# Designing a minibinder for bacterial acyl carrier protein

Target, bacterial acyl carrier protein: MSTIAERVIKIVAEQLGVKEEEVTREKSFADDLGADELSIREILKAVEDEFDLKITRDGDDLDQTLSEDEARLSTVQAVIGYVNEHKA

Starting binder: EPLLSDKVRRYKVKFYYEIIRALGKQIRKYPRILGRRALREARRLLRAAEHIVRTKGEAGRMTQSDAARFRKTIRRLIRILKRARRIAARQ

Predicted complex (target, then binder):
Amino acid sequence: MSTIAERVIKIVAEQLGVKEEEVTREKSFADDLGADELSIREILKAVEDEFDLKITRDGDDLDQTLSEDEARLSTVQAVIGYVNEHKA
Amino acid sequence: EPLLSDKVRRYKVKFYYEIIRALGKQIRKYPRILGRRALREARRLLRAAEHIVRTKGEAGRMTQSDAARFRKTIRRLIRILKRARRIAARQ
Repeated sequence: MSTIAERVIKIVAEQLGVKEEEVTREKSFADDLGADELSIREILKAVEDEFDLKITRDGDDLDQTLSEDEARLSTVQAVIGYVNEHKA
Repeated sequence: EPLLSDKVRRYKVKFYYEIIRALGKQIRKYPRILGRRALREARRLLRAAEHIVRTKGEAGRMTQSDAARFRKTIRRLIRILKRARRIAARQ
């Protein structure tokens, strides 16, 4: 049975098309994994579906919500922590 | 280049249609601020992004390169909208 961290890491690797060993908890999506704000939102949407959570914000202006979500959840650990807090 | 797994492709297709719908609404919100040229380009970019999803995503033939082309197209559209927002904020 996979931990929440292992499941999140797998999603990140799958969505970005990188090897799982490249994805570690401390990695920044933008700075370390080369993800843009769209890729980050893709990952968050996949995590929402995996854990049946609501992570991304709805709003009238997508460009604004992308930036806000990136600021909140900029690292792999931030996403793992969010899932742990809200799934429990 | 390998195809995306069905799981990854399904998530991307769902997400990409949400992006297309959201940006379509946003473009209609700002037509006067954008101006004719920028509005035409924004609409062109949105149509190009939708074409990728229809021809690659729905057909089950999407690769990471196809996804990157979608994101690049959408980033160009977002830059147009960010510029319009900055202009509106000064008024």

All structures and outcomes here reflect a model's prediction of the interface rather than an experiment.

## F15H and I78Y

Replacing binder residues F15 in helix 1 and I78 in helix 3 gives a predicted loss against the starting design, which remains the reference. H15 covers target R41, E42 and K45, as phenylalanine does. Y78 adds a hydrogen bond to the backbone of target L62, but binder L23 and Q26 lose their contacts with that residue. The larger ring may displace these neighbors, though either replacement could be responsible.

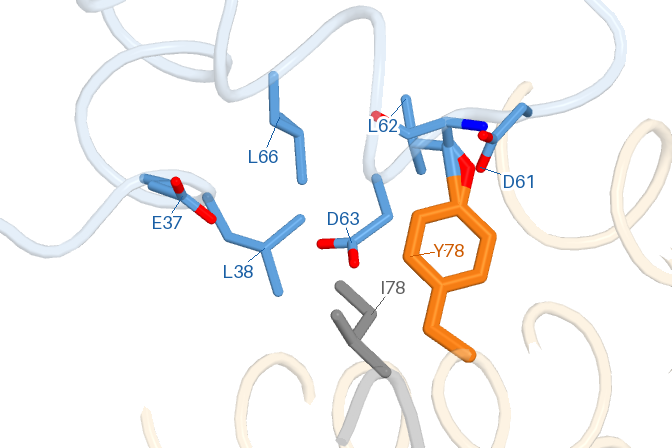
I78Y beside target L38, L62 and D63, with the old side chain gray, the new one orange and target residues blue. These views use one predicted model apiece and draw its polar contacts as dashes; the text counts only contacts that most of the models share.

## K7N and L23D

This pair in helix 1 is far less likely to bind, by the model, and is set aside. K7 only grazes target E14, whereas L23 rests against target L62. Putting a carboxylate against that leucine, on an acidic target, is the more plausible culprit, but the variant has no reliable pose to inspect.

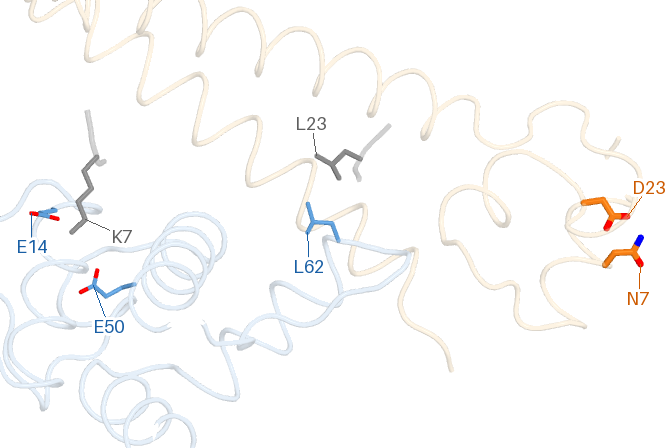
K7N and L23D overlaid on the reference pose, with target E14, E50 and L62.

## P31A and I74M

Predicted affinity increases, and this design becomes the reference. Neither proline nor alanine at binder position 31 holds a contact with the target. In helix 3, M74 touches target L38 more lightly than isoleucine does, while binder I78 now packs there. The contacts do not clearly explain the gain, although alanine generally suits a helix better than proline.

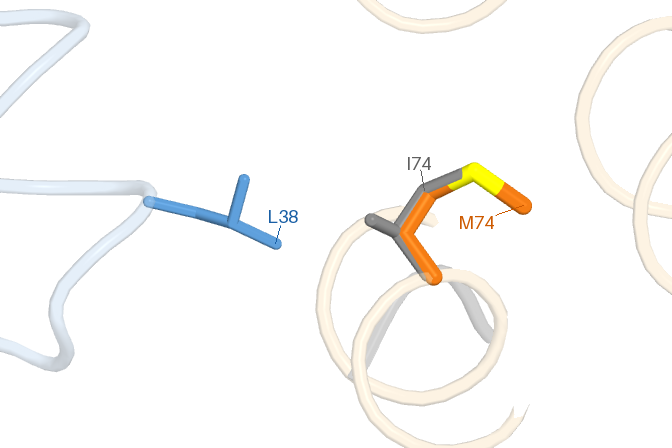
I74M next to target L38.

## K29Y

On its own, K29Y is predicted to diminish binding, so the lysine stays. Binder K29, late in helix 1, forms a salt bridge with D61 in an acidic target loop. Tyrosine has no charge to offer and finds no lasting contact, and binder Q26 also loses its hold on target D61 and L62.

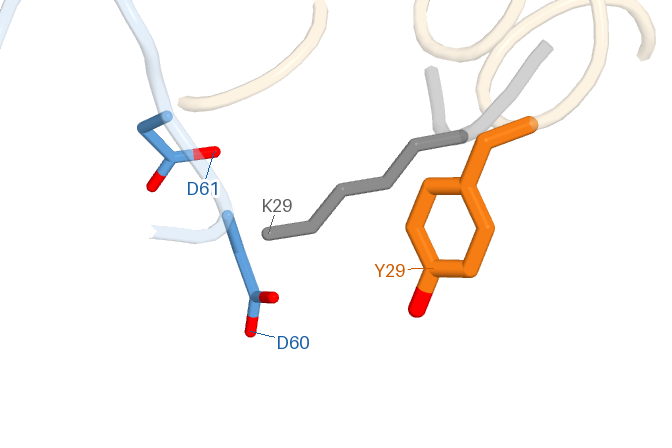
K29Y with target D60 and D61.

## Q26F and K82E

The design is far inferior by the score and is dropped. In helix 1, Q26 hydrogen-bonds to target D63 and the L62 backbone; phenylalanine can only lean on L62. In helix 3, K82 lies against target D63, while E82 meets target L66 instead. Lost hydrogen bonds and added negative charge could both hurt on this acidic surface.

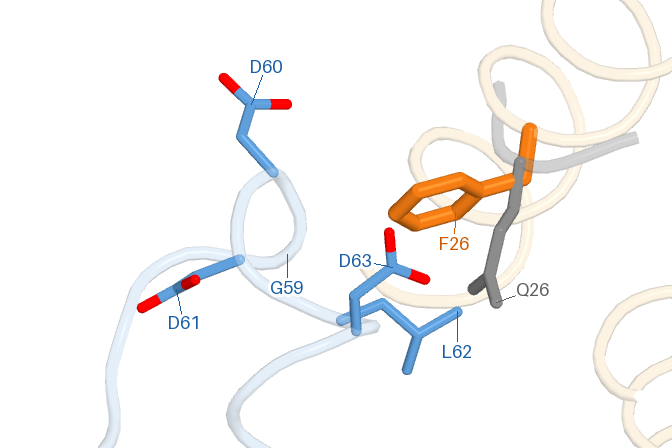
Q26F alongside target residues G59 to D63.

## K29D

K29D brings a predicted loss, leaving the reference unchanged. The salt bridge to target D61 disappears, and the binder's new aspartate makes no stable contact. Since neutral tyrosine also fares worse, the missing positive charge is a simpler explanation than repulsion alone.

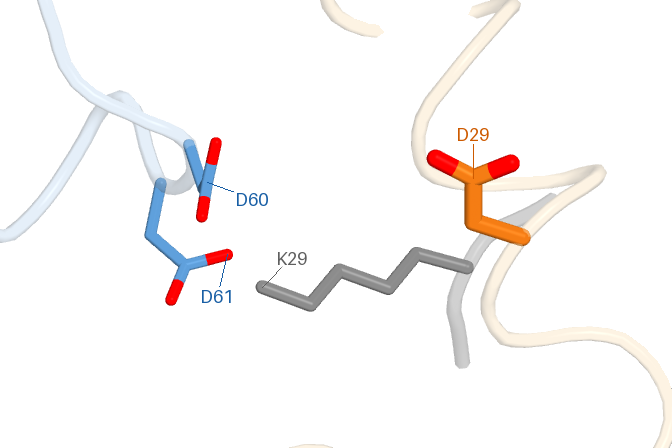
K29D with target D60 and D61.

## E18K and M74R

Predicted affinity decreases sharply, and neither replacement is kept. In the reference, E18 in helix 1 pairs with target K45, and M74 brushes target L38. The variant cannot be placed with confidence. Chemically, both changes look awkward: one sets lysine opposite lysine, and the other brings a charge toward a hydrophobic side chain.

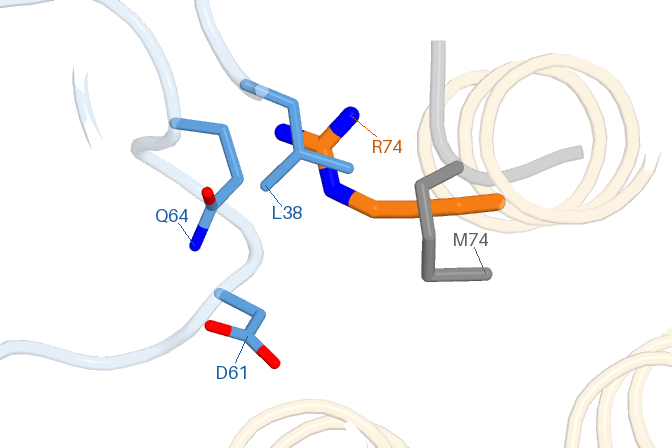
M74R with target L38, D61 and Q64.

## K12R and Y30F

Together, these helix 1 replacements give a large predicted loss and are discarded. R12 preserves the lysine's bonds to target E42 and the Q15 backbone, and adds a hydrogen bond to Q15. F30 lacks the hydroxyl that bonds to target D61, and its ring loses contact too. This points toward Y30F, without isolating it.

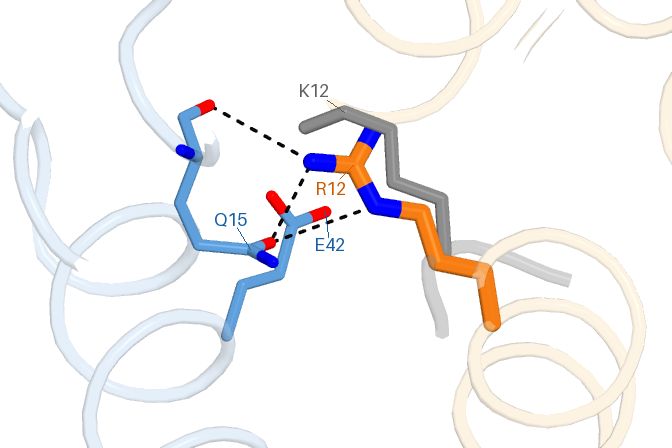
K12R with target Q15 and E42.

## V8Y and K14N

This design is less likely to bind, by the model, so the reference stands. Early in helix 1, V8 packs against target E14, but the bulkier tyrosine only skims target E14 and Q15. Binder K14 has a salt bridge to target D49 that neutral asparagine cannot make. Poorer packing and the lost charge pair may both contribute.

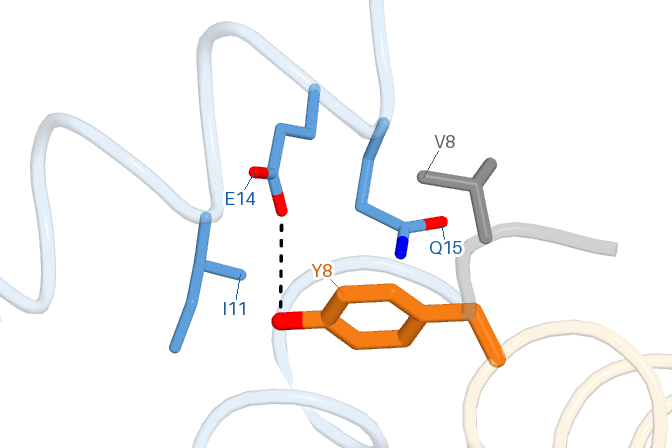
V8Y with target I11, E14 and Q15.

## Y16P and Y30T

The pair is predicted to diminish binding greatly and is not carried forward. Binder Y16 has only a glancing contact with target E42, and binder Y30 bonds to target D61. No dependable pose emerges for the variant. Proline may disrupt the middle of helix 1, while threonine is probably too short to stand in for tyrosine.

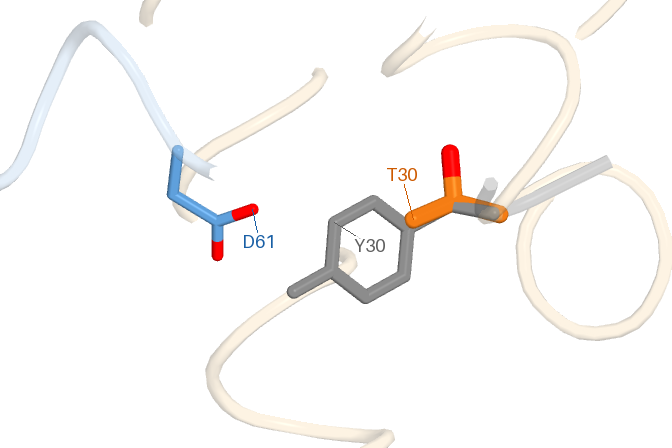
Y30T superimposed on the reference pose, with target D61.

## E18R and K82R

By the score, this design is far inferior, and the reference is retained. Binder R82 gains a salt bridge to target E37 and a hydrogen bond to the target D63 backbone. Binder R18, however, turns the salt bridge with target K45 into a close approach of like charges. That repulsion plausibly outweighs the new bonds.

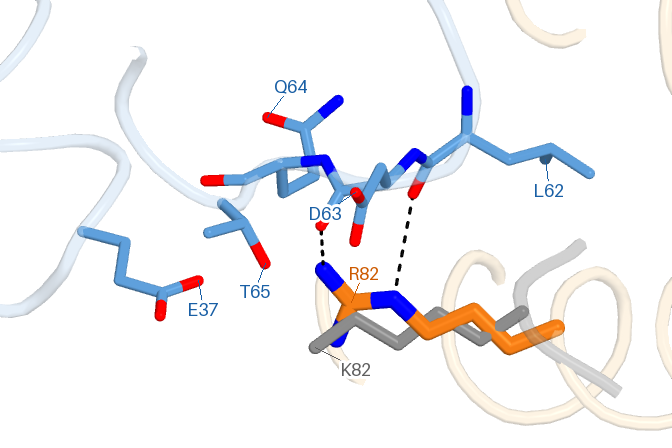
K82R with target E37 and L62 to T65.

## L23Y and R85V

A large predicted loss follows, and both replacements are dropped. Binder Y23 keeps the leucine's packing on target L62 and adds hydrogen bonds to its backbone and to target Q64. Near the end of helix 3, V85 trades the arginine's salt bridges with target D61 and D63 for contact with L62. Those charge pairs may matter more than the added contacts, though the tyrosine's bulk could also be costly.

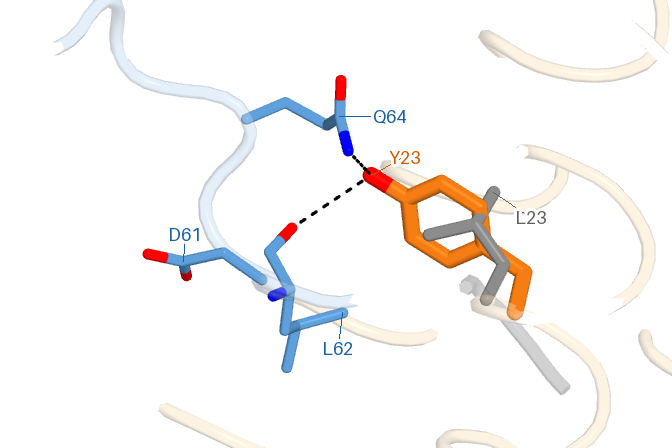
L23Y with target D61, L62 and Q64.

## K7Y and Y16G

The model finds this design much less likely to bind, so it is set aside. In the current reference, binder K7 pairs with target E14, and binder Y16 lightly touches target E42. The variant's placement is uncertain. Tyrosine removes the charge, and glycine, like proline, may destabilize helix 1 at position 16.

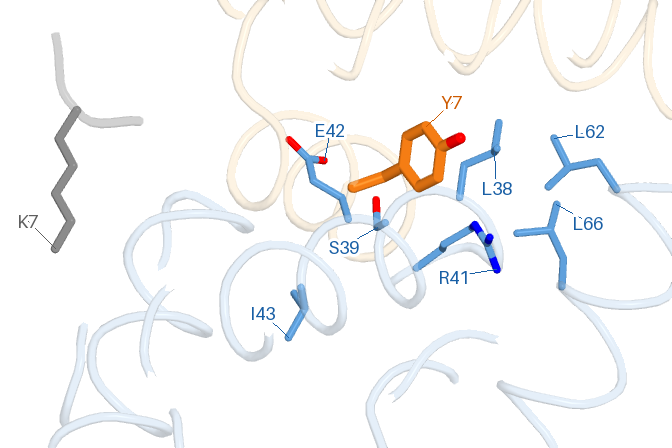
K7Y laid onto the reference pose, with target L38, E42 and L62 among the residues drawn.

## V8Q and Y30F

Predicted affinity decreases steeply, and the reference holds. Binder Q8 packs on target E14, as valine does, while binder F30 again loses contact with target D61. Two designs containing Y30F now fare badly with different partners, which strengthens the inference that the hydroxyl matters.

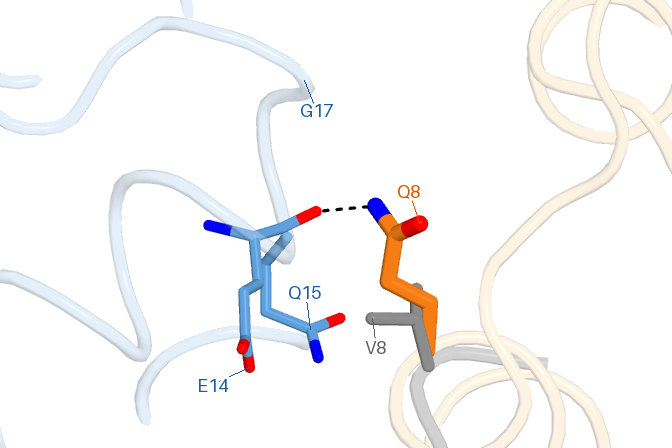
V8Q with target E14, Q15 and G17.

## Y11W and K29M

These helix 1 replacements are far inferior by the score and are not adopted. In the reference, Y11 lies against target A46 and D49; the variant yields no trustworthy pose. Methionine removes the charge facing target D61, a change already costly in two designs. Tryptophan may also be too bulky, but its share is unknown.

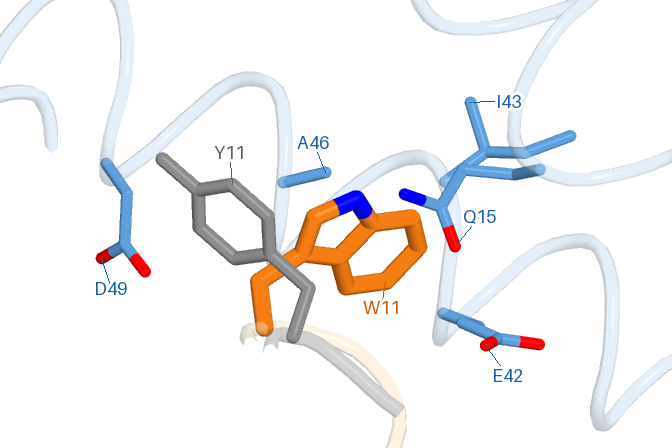
Y11W overlaid on the reference pose, with target Q15, E42, A46 and D49.

## Y11R and A22K

This pair in helix 1 is predicted to boost binding and becomes the new reference. R11 keeps the tyrosine's packing on target A46 and forms salt bridges with target D49 and E50. K22 gives up the alanine's contact with target L62 and pairs with target D58, although it also approaches positively charged target R41. Better charge matching probably explains the gain, but neither replacement can take sole credit.

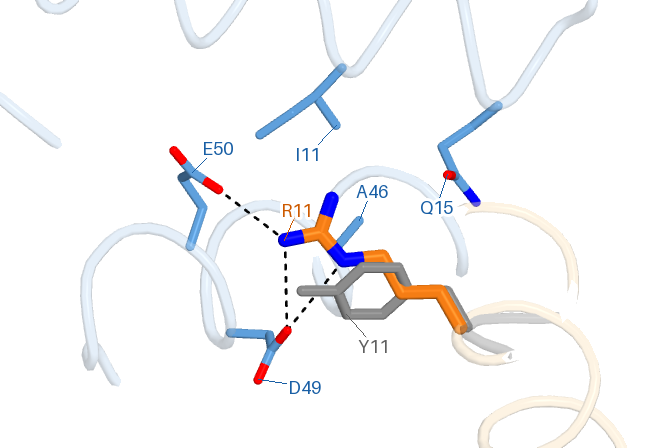
Y11R with target A46, D49 and E50.

## F15L

F15L alone gives a predicted gain and is carried into the reference. Leucine packs on the same target residues as phenylalanine: R41, E42 and K45. Nearby, binder Y16 now packs against and hydrogen-bonds to target E42, and binder R11 settles against target D49. A smaller, nonaromatic side chain may let helix 1 seat more closely.

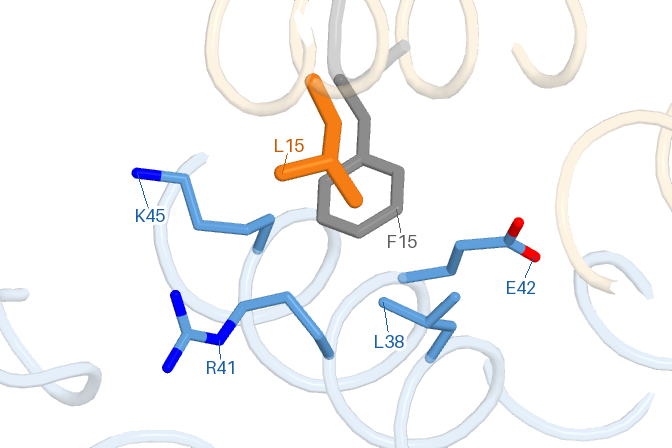
F15L with target L38, R41, E42 and K45.

## I78M

Predicted affinity is essentially unchanged, so the reference keeps isoleucine. From helix 3, methionine extends the contact with target L38 to target L62 and L66. Meanwhile, binder Q26 and K29 lose their contacts with target D61. The extra hydrophobic packing may simply offset what is given up at the loop.

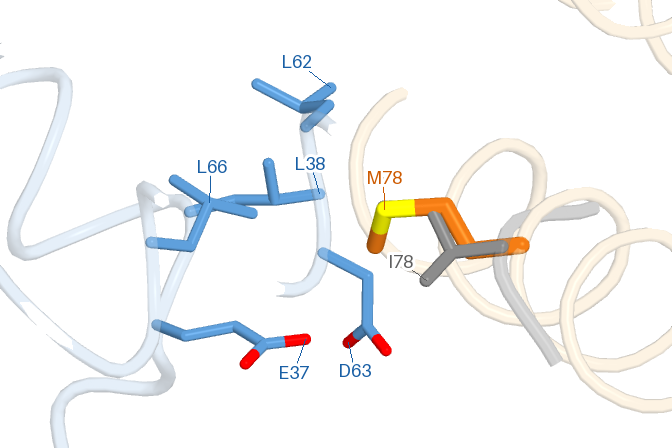
I78M with target L38, L62 and L66.

## E18K and Q26A

The result is a large predicted loss, and the reference stays. Binder K18 faces the like charge of target K45, while binder A26 loses the glutamine's contacts with target D61 and the L62 backbone. The binder shifts, and its R11 separates from target D49. Every design with a positive residue at 18 fares badly, though each carries a second replacement.

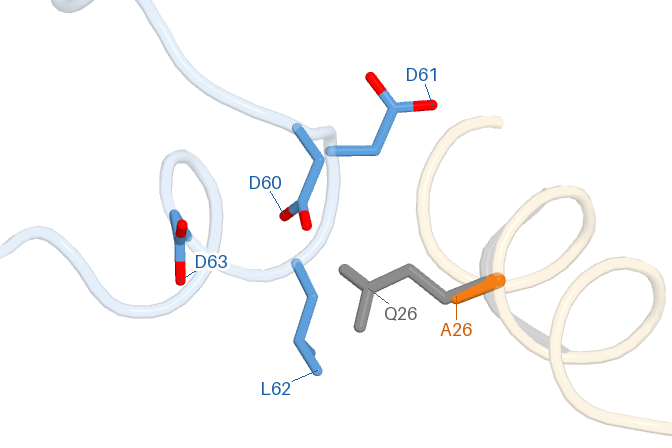
Q26A alongside target D60 to D63.

## The best design

The best design carries Y11R, F15L, A22K, P31A and I74M. It is far superior to the start by the score, and its interface is predicted with confidence.

Final binder: EPLLSDKVRRRKVKLYYEIIRKLGKQIRKYARILGRRALREARRLLRAAEHIVRTKGEAGRMTQSDAARFRKTMRRLIRILKRARRIAARQ

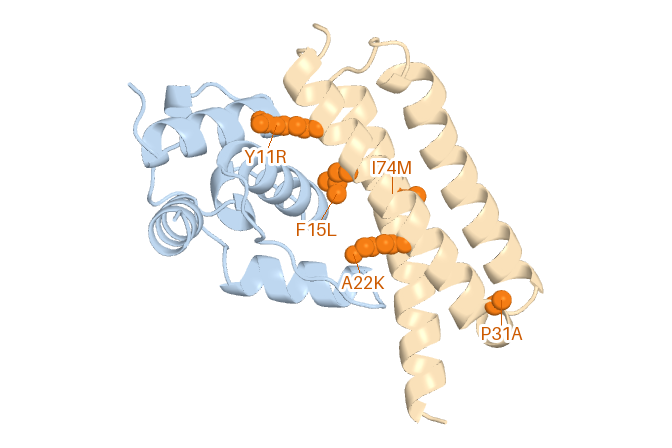
The final complex, with the target pale blue, the binder pale orange and side chains that differ from the start as orange spheres.

## What this target wants

The predictions favor positive charges placed opposite specific target carboxylates. In helix 1, binder R11 meets D49 and E50, K12 meets E42, K22 meets D58, and K29 meets D61. In helix 3, binder R71 and R75 meet D36, and R85 meets D61 and D63. Binder position 18 is the exception: it faces target K45, and glutamate is favored.

Between these charges, the model favors moderately sized hydrophobic side chains. Binder L15 lies over target R41, E42 and K45; binder I19 and L23 cover target L62; and isoleucine or methionine at binder position 78 covers target L38. Binder Q26 and Y30 supply hydrogen bonds to the target's L62 backbone and D61, respectively.

The clearest change to avoid is removing the positive charge at binder position 29. Paired replacements also argue against a positive charge at 18, aspartate at 23, proline or glycine at 16, and the loss of Q26, Y30 or R85. Added contacts alone do not ensure a predicted gain, especially when existing ones along the target's acidic loop are lost.